Mutations in a minibinder against a Peribacillus phage head closure protein

Target, the phage head closure protein or one domain of it: MNEFPHIVTIEKEGNIPDGVGGEYLGWLTFKEASDALVIPTTEGHKVFMEYDEEINSTMRVIHGEKKLRINDVIDQGGQNEILLVLCEK

Starting minibinder, 71 residues: NQQEAEEPFPVLDEAAREIIPQMARIVTTYKRLARRGDPEAIRKYRRSRKLFRYLLIQTGLASPKSEAVLQ

Here is the predicted structure of the unmutated complex.
């Protein structure tokens, strides 16, 4: 049993080898299958997650078919326990 | 039909209605388990309560019933 009812993947930008000696910019998995509470809103998605100091606004949240850019990351109560991740619509 | 006069419920409002009772059940379940003294259940109870409180704040759906879960 888990207090976070949903699962997301966090992705970060990175260079992906093209197989012929070069690279292209793409999305790499940063944190796969992470527990979350996802709240869709008319202003965007609000995502609660366990605290992780490395998650930041250059990353995105994958939830089902949705690929959601992160606008802001807020440590709830400043306790390093729960993040609120504010995503685009 | 009065489409511009009433915007009764955004998508968040409907989604939060499904999430609220789910999270309340999670809090209540961990409260019961935590009474057995298991440190893991106590941690999860405290976290689920904080999540539920933050959920109510972010959705604006606090009510006497939902606040009672936090007591």
């Amino acid at each position: 049993m888990n207090e976070f009812p949903h699962i997301v993947t966090i992705e970060k930008e990175g260079n992906i080898p093209d197989g012929v000696g070069g690279e292209y910019l793409g999305w790499l998995t940063f944190k796969e299958a992470s527990d979350a509470l996802v709240i869709p809103t008319t202003e965007g998605h609000k995502v609660f997650m366990e605290y992780d100091e490395e998650i930041n606004s250059t990353m995105r949240v994958i939830h089902g078919e949705k690929k959601l850019r992160i606008n802001d990351v807020i440590d709830q109560g400043g306790q390093n326990e729960i993040l609120l991740v504010l995503c685009e619509k | 039909n009065q489409q511009e006069a009433e915007e009764p419920f955004p998508v968040l409002d409907e989604a939060a209605r499904e999430i609220i009772p789910q999270m309340a059940r999670i809090v209540t379940t961990y409260k019961r388990l935590a009474r057995r003294g298991d440190p893991e259940a106590i941690r999860k109870y405290r976290r689920s309560r904080k999540l539920f409180r933050y959920l109510l704040i972010q959705t604006g759906l606090a009510s006497p019933k939902s606040e009672a879960v936090l007591q």

The site comprised the target's N-terminal segment, Met1 to His6, and neighbouring strands bearing hydrophobic Leu37, Ile39, Phe48 and Ile82, bordered by charged Lys46, Glu50 and Glu81. The binder's first helix lay along the N-terminal segment. Its second helix placed Leu51, Tyr54 and Leu55 on the hydrophobic surface, while its Lys44, Arg47 and Lys50 formed salt bridges with target glutamates. All structures and binding outcomes here were predicted computationally, and none was measured.

Each variant carried three mutations and was compared with the current lead, initially the starting design. Explanations involving any single mutation are therefore inferences.

S48H/L51V/Q58F was predicted to bind much worse than the starting design. Binder His48 gained a hydrogen bond to the backbone of target Glu3, but the shorter Val51 no longer reached that residue, and Phe58 could not keep glutamine's hydrogen bond to target Lys46. Binder Arg47 also lost its packing against target Glu3 and Phe4, possibly crowded by the histidine.

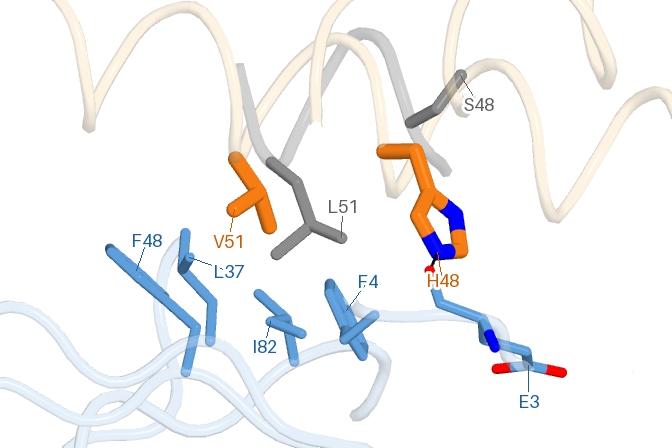
L51V and S48H near target Glu3, Phe4 and Phe48, with old side chains in gray, new ones in orange and target residues in blue. Each close-up shows one of several predicted models, with close polar atoms joined by dashes; the description keeps to bonds found in a majority of the models.

With R47K/L51Y/Y54L, predicted binding was greatly reduced. The variant could not be placed reliably, so its contacts were unknown. Binder Arg47 had bridged target Glu3 and Glu50, which lysine may do less readily, and exchanging large and small side chains at 51 and 54 may have spoiled the fit around target Phe48.

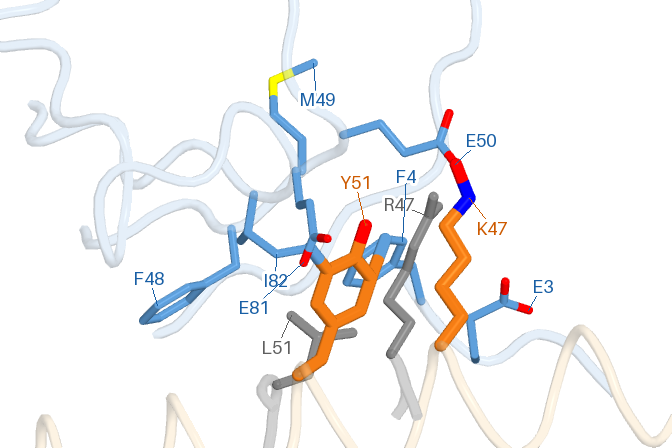
L51Y and R47K with target Glu3, Phe4, Phe48 and Glu50.

L12D/I26T/K44E was expected to hurt badly, and it too gave no dependable complex. Binder Leu12 had rested on target Ile39, Pro40 and Thr41, while Ile26 and Lys44 had both met target Glu3. Reversing the charge at 44 plausibly turned a salt bridge into repulsion.

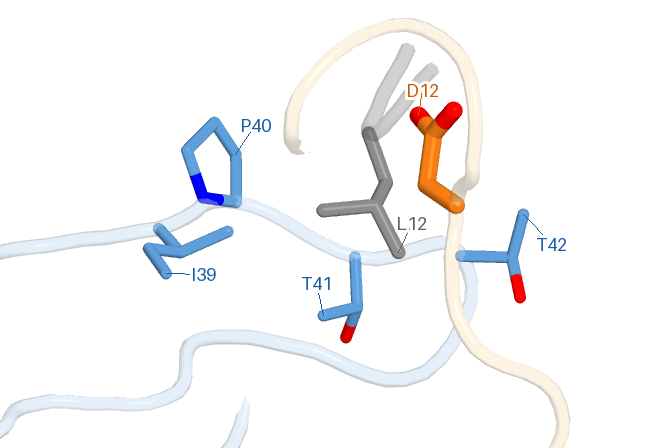
L12D beside target Ile39, Pro40, Thr41 and Thr42.

L12I/Y30F/S48A was predicted to bind better and became the current lead. Without the tyrosine hydroxyl, binder Phe30 gave up a hydrogen bond to the backbone of target Met1, but lay against target Asn2 as well as Met1 and Glu3. Binder Ile12 made less contact than leucine had, and Ala48, like serine, only grazed target Glu3. Binder Lys44 and Lys50 gained packing on target Glu3 and Ile82, respectively. A better-seated ring or alanine's preference for helices could have contributed.

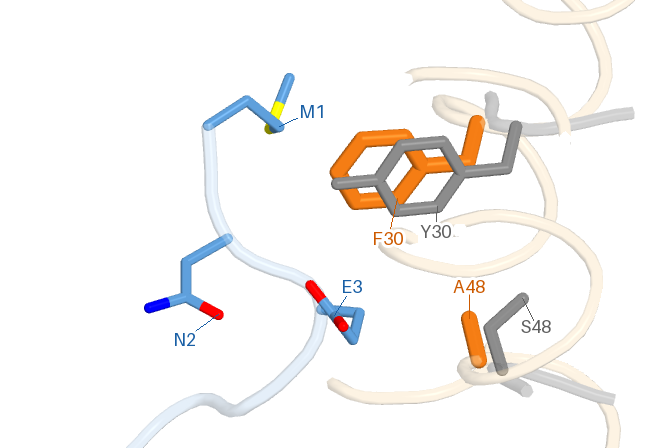
Y30F and S48A with target Met1, Asn2 and Glu3.

Q2P/I19T/Q58N improved predicted binding, and these mutations were carried forward with the previous three as the current lead. Binder Asn58 kept the hydrogen bond to target Lys46 with a shorter side chain, which lay against target Ile39 instead of Phe48. Binder Thr19 touched target His6 as isoleucine had, and Pro2 made no lasting contact. Elsewhere, binder Gln22 gained a hydrogen bond to the backbone of target Pro5, perhaps offsetting Leu51's lost contacts with target Phe48 and Ile82.

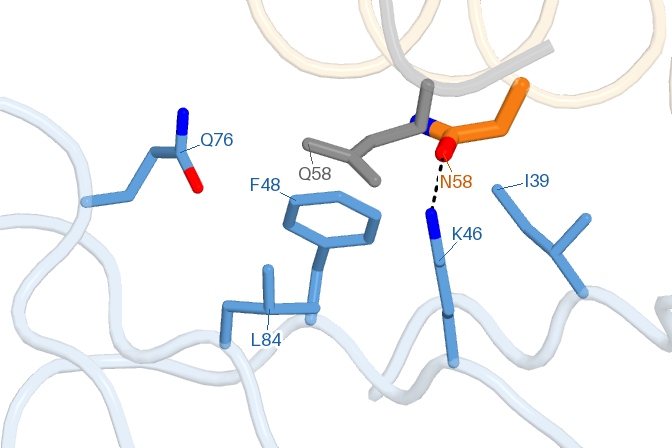
Q58N among target Ile39, Lys46 and Phe48.

P10G/E14A/R47L was expected to reduce affinity sharply. Binder positions 10 and 14 had no persistent contacts before or after. Leu47 still touched target Phe4 and Glu50, but could not form arginine's salt bridges to Glu3 and Glu50, and the binder shifted. Those charge pairs probably helped to fix its position.

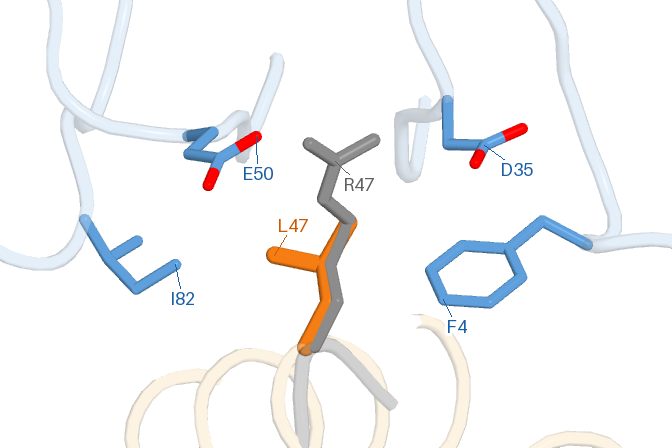
R47L near target Phe4, Asp35 and Glu50, with the old binder superimposed on the new pose.

For A15P/Y54N/L55S, predicted binding fell steeply, and no reliable arrangement emerged. Binder Tyr54 had covered target Phe48 and Gln76, and Leu55 had covered target Leu37 and Ile39. Small polar replacements would bury this largely hydrophobic surface poorly, and proline may also have disturbed the first helix.

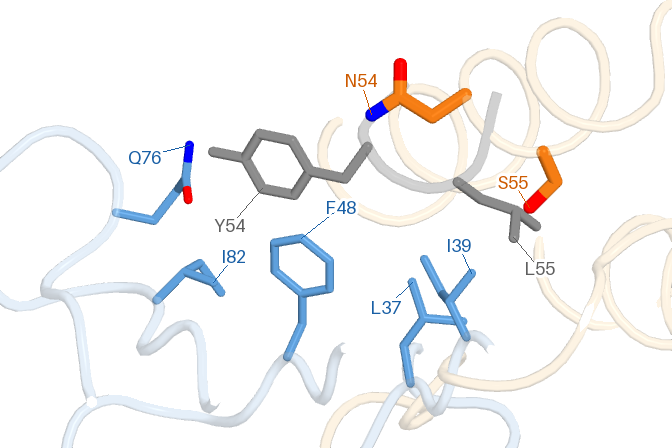
Y54N and L55S overlaid on the earlier pose, near target Leu37, Ile39, Phe48 and Gln76.

A15N/A48Q/L55V was predicted to bind far worse. Binder Val55 kept target Ile39 but exchanged Leu37 for Phe48. Binder Gln48 pressed more closely on target Glu3, and Asn15 lost alanine's faint contact with target Pro40. Binder Thr19 and Gln22 also parted from target His6 and Pro5, suggesting that the first helix had been unsettled.

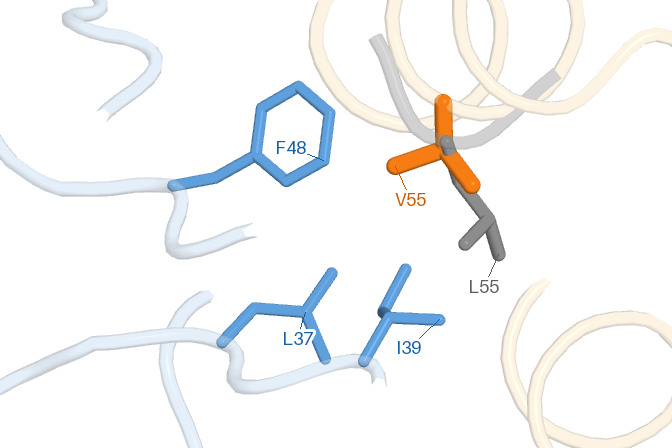
L55V with target Leu37, Ile39 and Phe48, the old binder superimposed on the new pose.

Q22G/F30W/Y54Q was expected to hurt considerably. Each mutated binder position lost something: Gly22 gave up the hydrogen bond and packing at target Pro5, Trp30 retained only target Met1, and Gln54 kept target Phe48 but not Gln76. The larger ring at 30 thus reached less of the N-terminal segment than phenylalanine had.

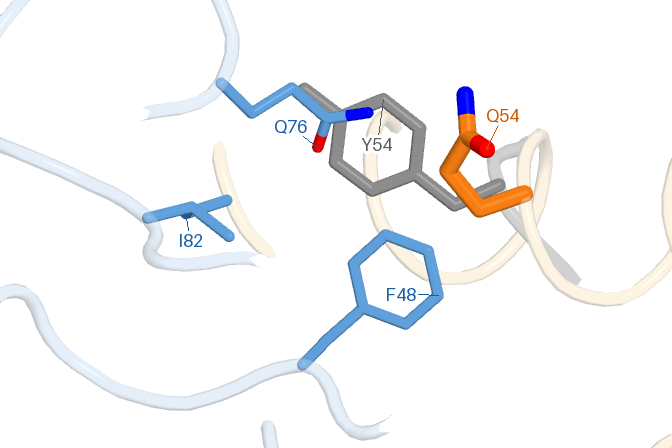
Y54Q beside target Phe48, Gln76 and Ile82.

Predicted binding was much reduced by K50H/L51W/Y54Q, which left the binder's placement uncertain. Histidine, being mostly neutral, would be a poor substitute in binder Lys50's salt bridge to target Glu81. Tryptophan may have been too bulky for Leu51's space among target Glu3, Phe4 and Leu37, and the ring at 54 was again missing.

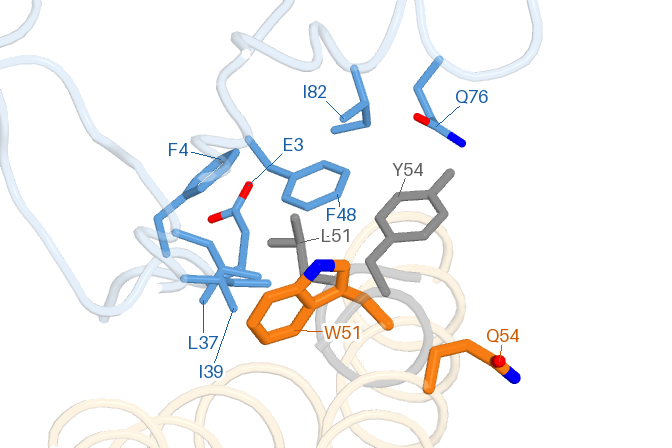
L51W and Y54Q overlaid on the earlier pose, near target Phe4, Leu37, Phe48 and Gln76.

I12L/T19I/F30Y, restoring three starting residues, was predicted to bind worse. Binder Tyr30 recovered its hydrogen bond to target Met1 but lost Asn2, Ile19 moved from target His6 to Ile39, and position 12 stayed unengaged. Binder Gln22 also lost its hydrogen bond to target Pro5. The regained bond apparently did not compensate for the altered fit along the first helix.

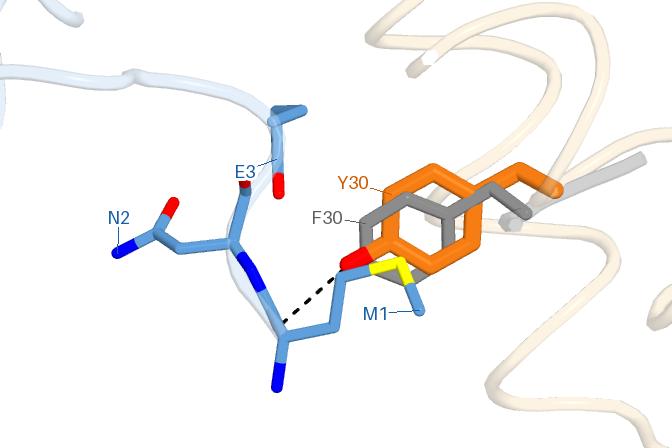
F30Y with target Met1, Asn2 and Glu3.

I12L/A48S/L55A was expected to reduce affinity. Binder Leu12 and Ser48 only brushed the target. The clearer change was at 55, where alanine touched target Phe48 but no longer reached Leu37 or Ile39. Binder Met23 picked up target Leu37, yet the first helix lost contacts at target Pro5 and His6, so the cost may have been spread across both helices.

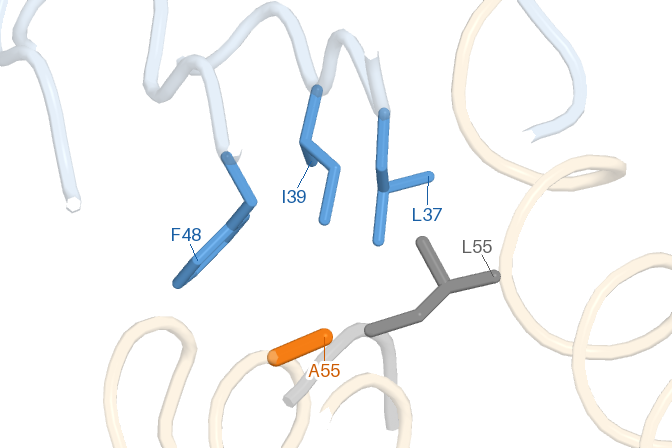
L55A near target Leu37, Ile39 and Phe48.

A16L/K50Q/L51V brought a large drop in predicted binding. Binder Leu16 found new contacts with target Ile39, Thr41 and Lys46, but in a shifted pose. Binder Gln50 replaced the salt bridge to target Glu81 with a hydrogen bond, and Val51 touched target Phe48 instead of Glu3, Phe4 and Leu37. Added packing at the edge seemingly could not make up for these changes.

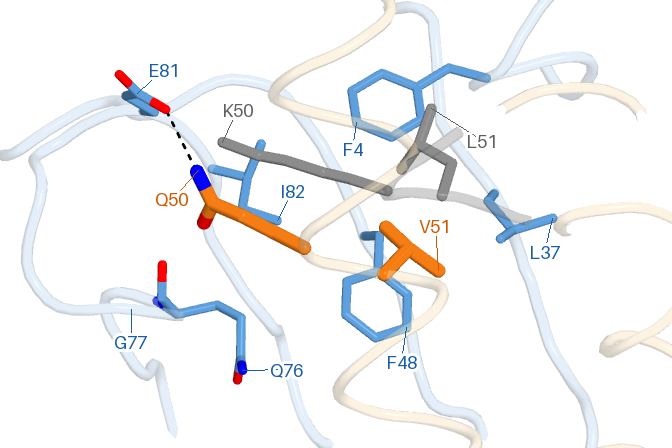
L51V and K50Q with target Phe4, Leu37, Phe48 and Glu81.

T19E/A48K/N58A was predicted to bind much worse and yielded no trustworthy pose. Alanine removed the binder amide that had hydrogen-bonded to target Lys46. The other mutations put charges at positions formerly near target His6 and Glu3, but without new contacts to inspect, the cause remained unresolved.

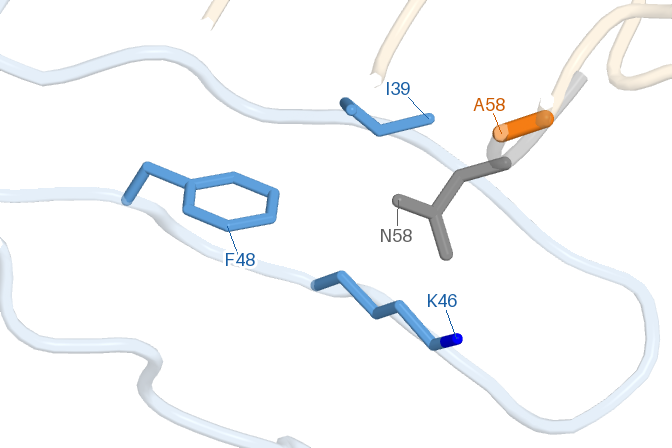
N58A overlaid on the earlier pose, beside target Ile39, Lys46 and Phe48.

With E7T/R47L/Y54L, expected affinity was greatly reduced. Binder position 7 stayed off the interface, and Leu54 still touched target Phe48 and Gln76. Leu47 again lacked arginine's salt bridges, and the binder again moved. New bridges from binder Arg43 to target Glu50 and from binder Lys44 to target Asp35 did not rescue the prediction.

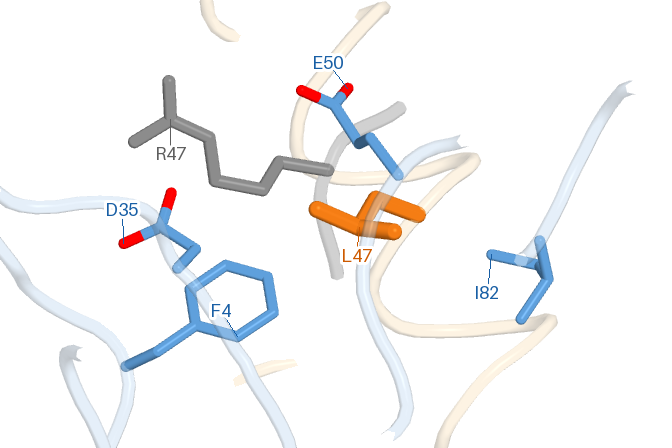
R47L with target Phe4, Asp35, Glu50 and Ile82, the old binder superimposed on the new pose.

I26H/F30N/K44H was expected to hurt substantially. Binder His26 gained a hydrogen bond to the backbone of target Asn2 but left Pro5, Asn30 touched only target Met1, and His44 offered target Glu3 a hydrogen bond in place of a salt bridge. Polar contacts appeared to be a poor trade for the lost packing and charge.

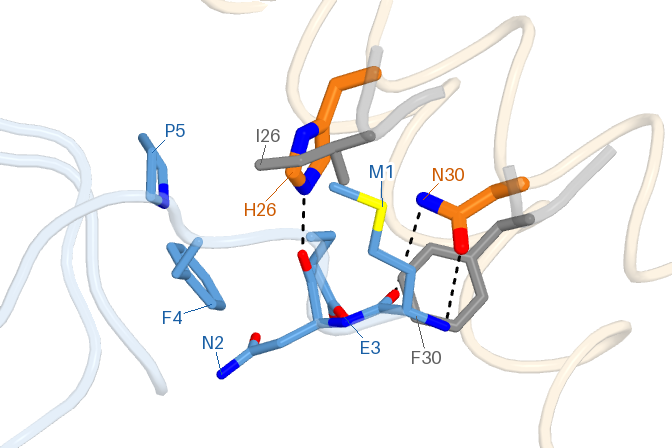
I26H and F30N along target Met1 to Pro5.

I12V/R47N/L51A strongly reduced predicted binding, leaving no well-defined complex. Binder Ile12 had made no regular contact, so the likelier causes were the loss of Arg47's charge and of Leu51's bulk, both of which had sat against target Glu3 and Phe4.

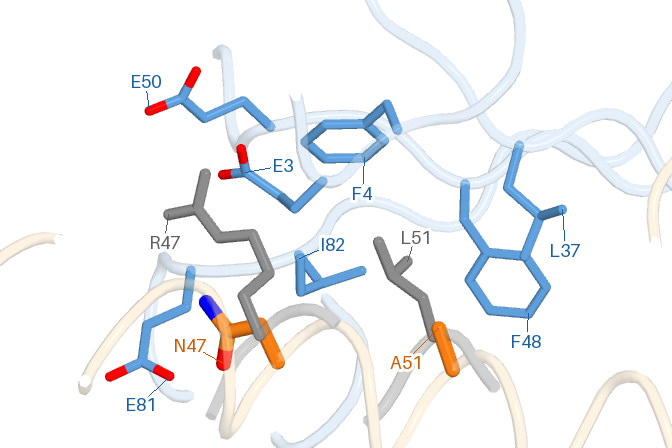
R47N and L51A overlaid on the earlier pose, near target Glu3, Phe4, Leu37 and Glu50.

T19P/K44N/N58Y was predicted to bind far worse, with its position on the target unresolved. Proline could have distorted the binder's first helix where it met target His6. Asn44 lacked the charge to pair with target Glu3, and Tyr58 put a large ring where a compact amide had bonded to target Lys46.

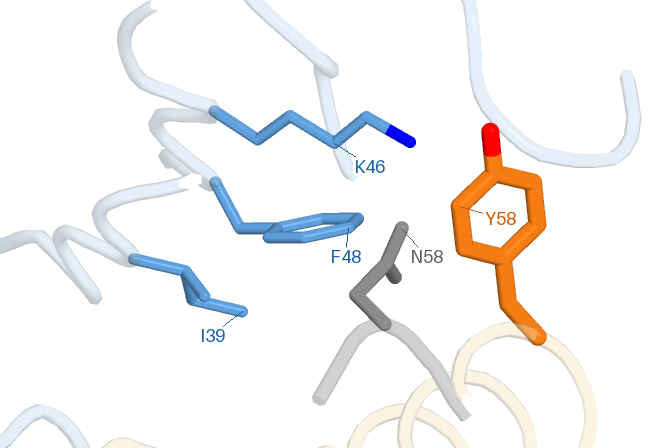
N58Y overlaid on the earlier pose, beside target Ile39, Lys46 and Phe48.

R47H/Y54Q/L55Q was expected to reduce affinity severely, and no credible pose was found. The binder's second helix probably lost both its charge pairing through Arg47 and much of its hydrophobic cover over target Leu37, Ile39 and Phe48.

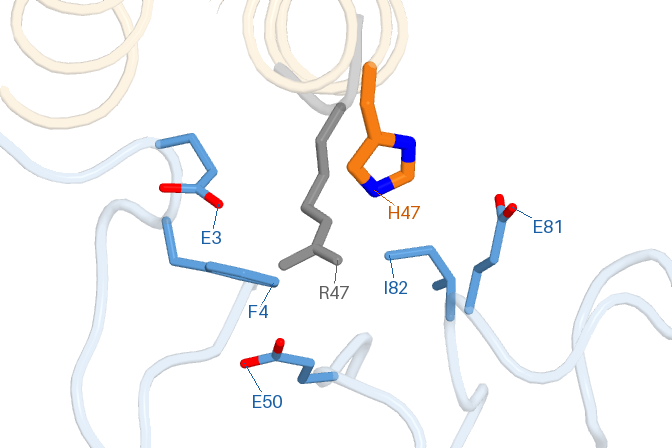
R47H overlaid on the earlier pose, near target Glu3, Phe4 and Glu50.

The best design overall carried Q2P/L12I/I19T/Y30F/S48A/Q58N. It was predicted to bind far better than the starting design, with a confidently modelled interface.

Final sequence: NPQEAEEPFPVIDEAARETIPQMARIVTTFKRLARRGDPEAIRKYRRARKLFRYLLINTGLASPKSEAVLQ

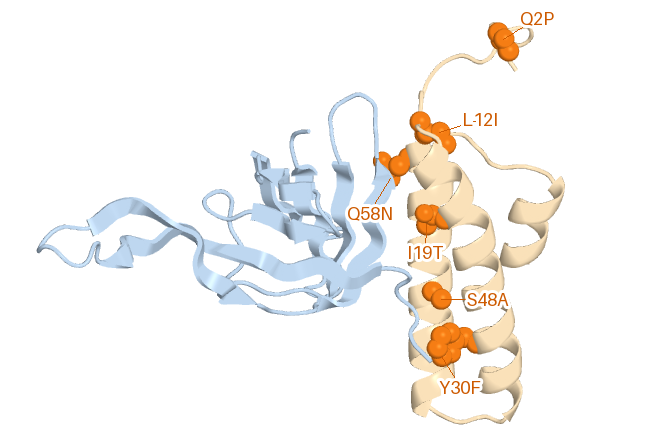
The final complex, with the target in pale blue, the binder in pale orange and side chains that differ from the start as orange spheres.

The predictions favored a second helix with a hydrophobic centre flanked by positive charge. Binder Leu51 and Leu55 supplied medium-sized aliphatic side chains for target Phe4, Leu37 and Ile39, and Tyr54 supplied a ring for target Phe48 and Gln76. Binder Arg47 paired with target Glu3 and Glu50, Lys44 with target Glu3, and Lys50 with target Glu81. Every variant that altered one of these six fared worse, though always alongside other mutations.

Around that core, the favored binder had Phe30 and Ile26 on the target's N-terminal segment, Gln22 bonded to the backbone of target Pro5, Thr19 beside target His6, a small alanine at 48, and the short amide of Asn58 at target Lys46. The predictions disfavored variants that removed or reversed the core's positive charges, resized Leu51, put smaller or polar residues at 54 and 55, added bulk at 48 or 58, or placed proline in the first helix. New contacts elsewhere did not make up for a disturbed core.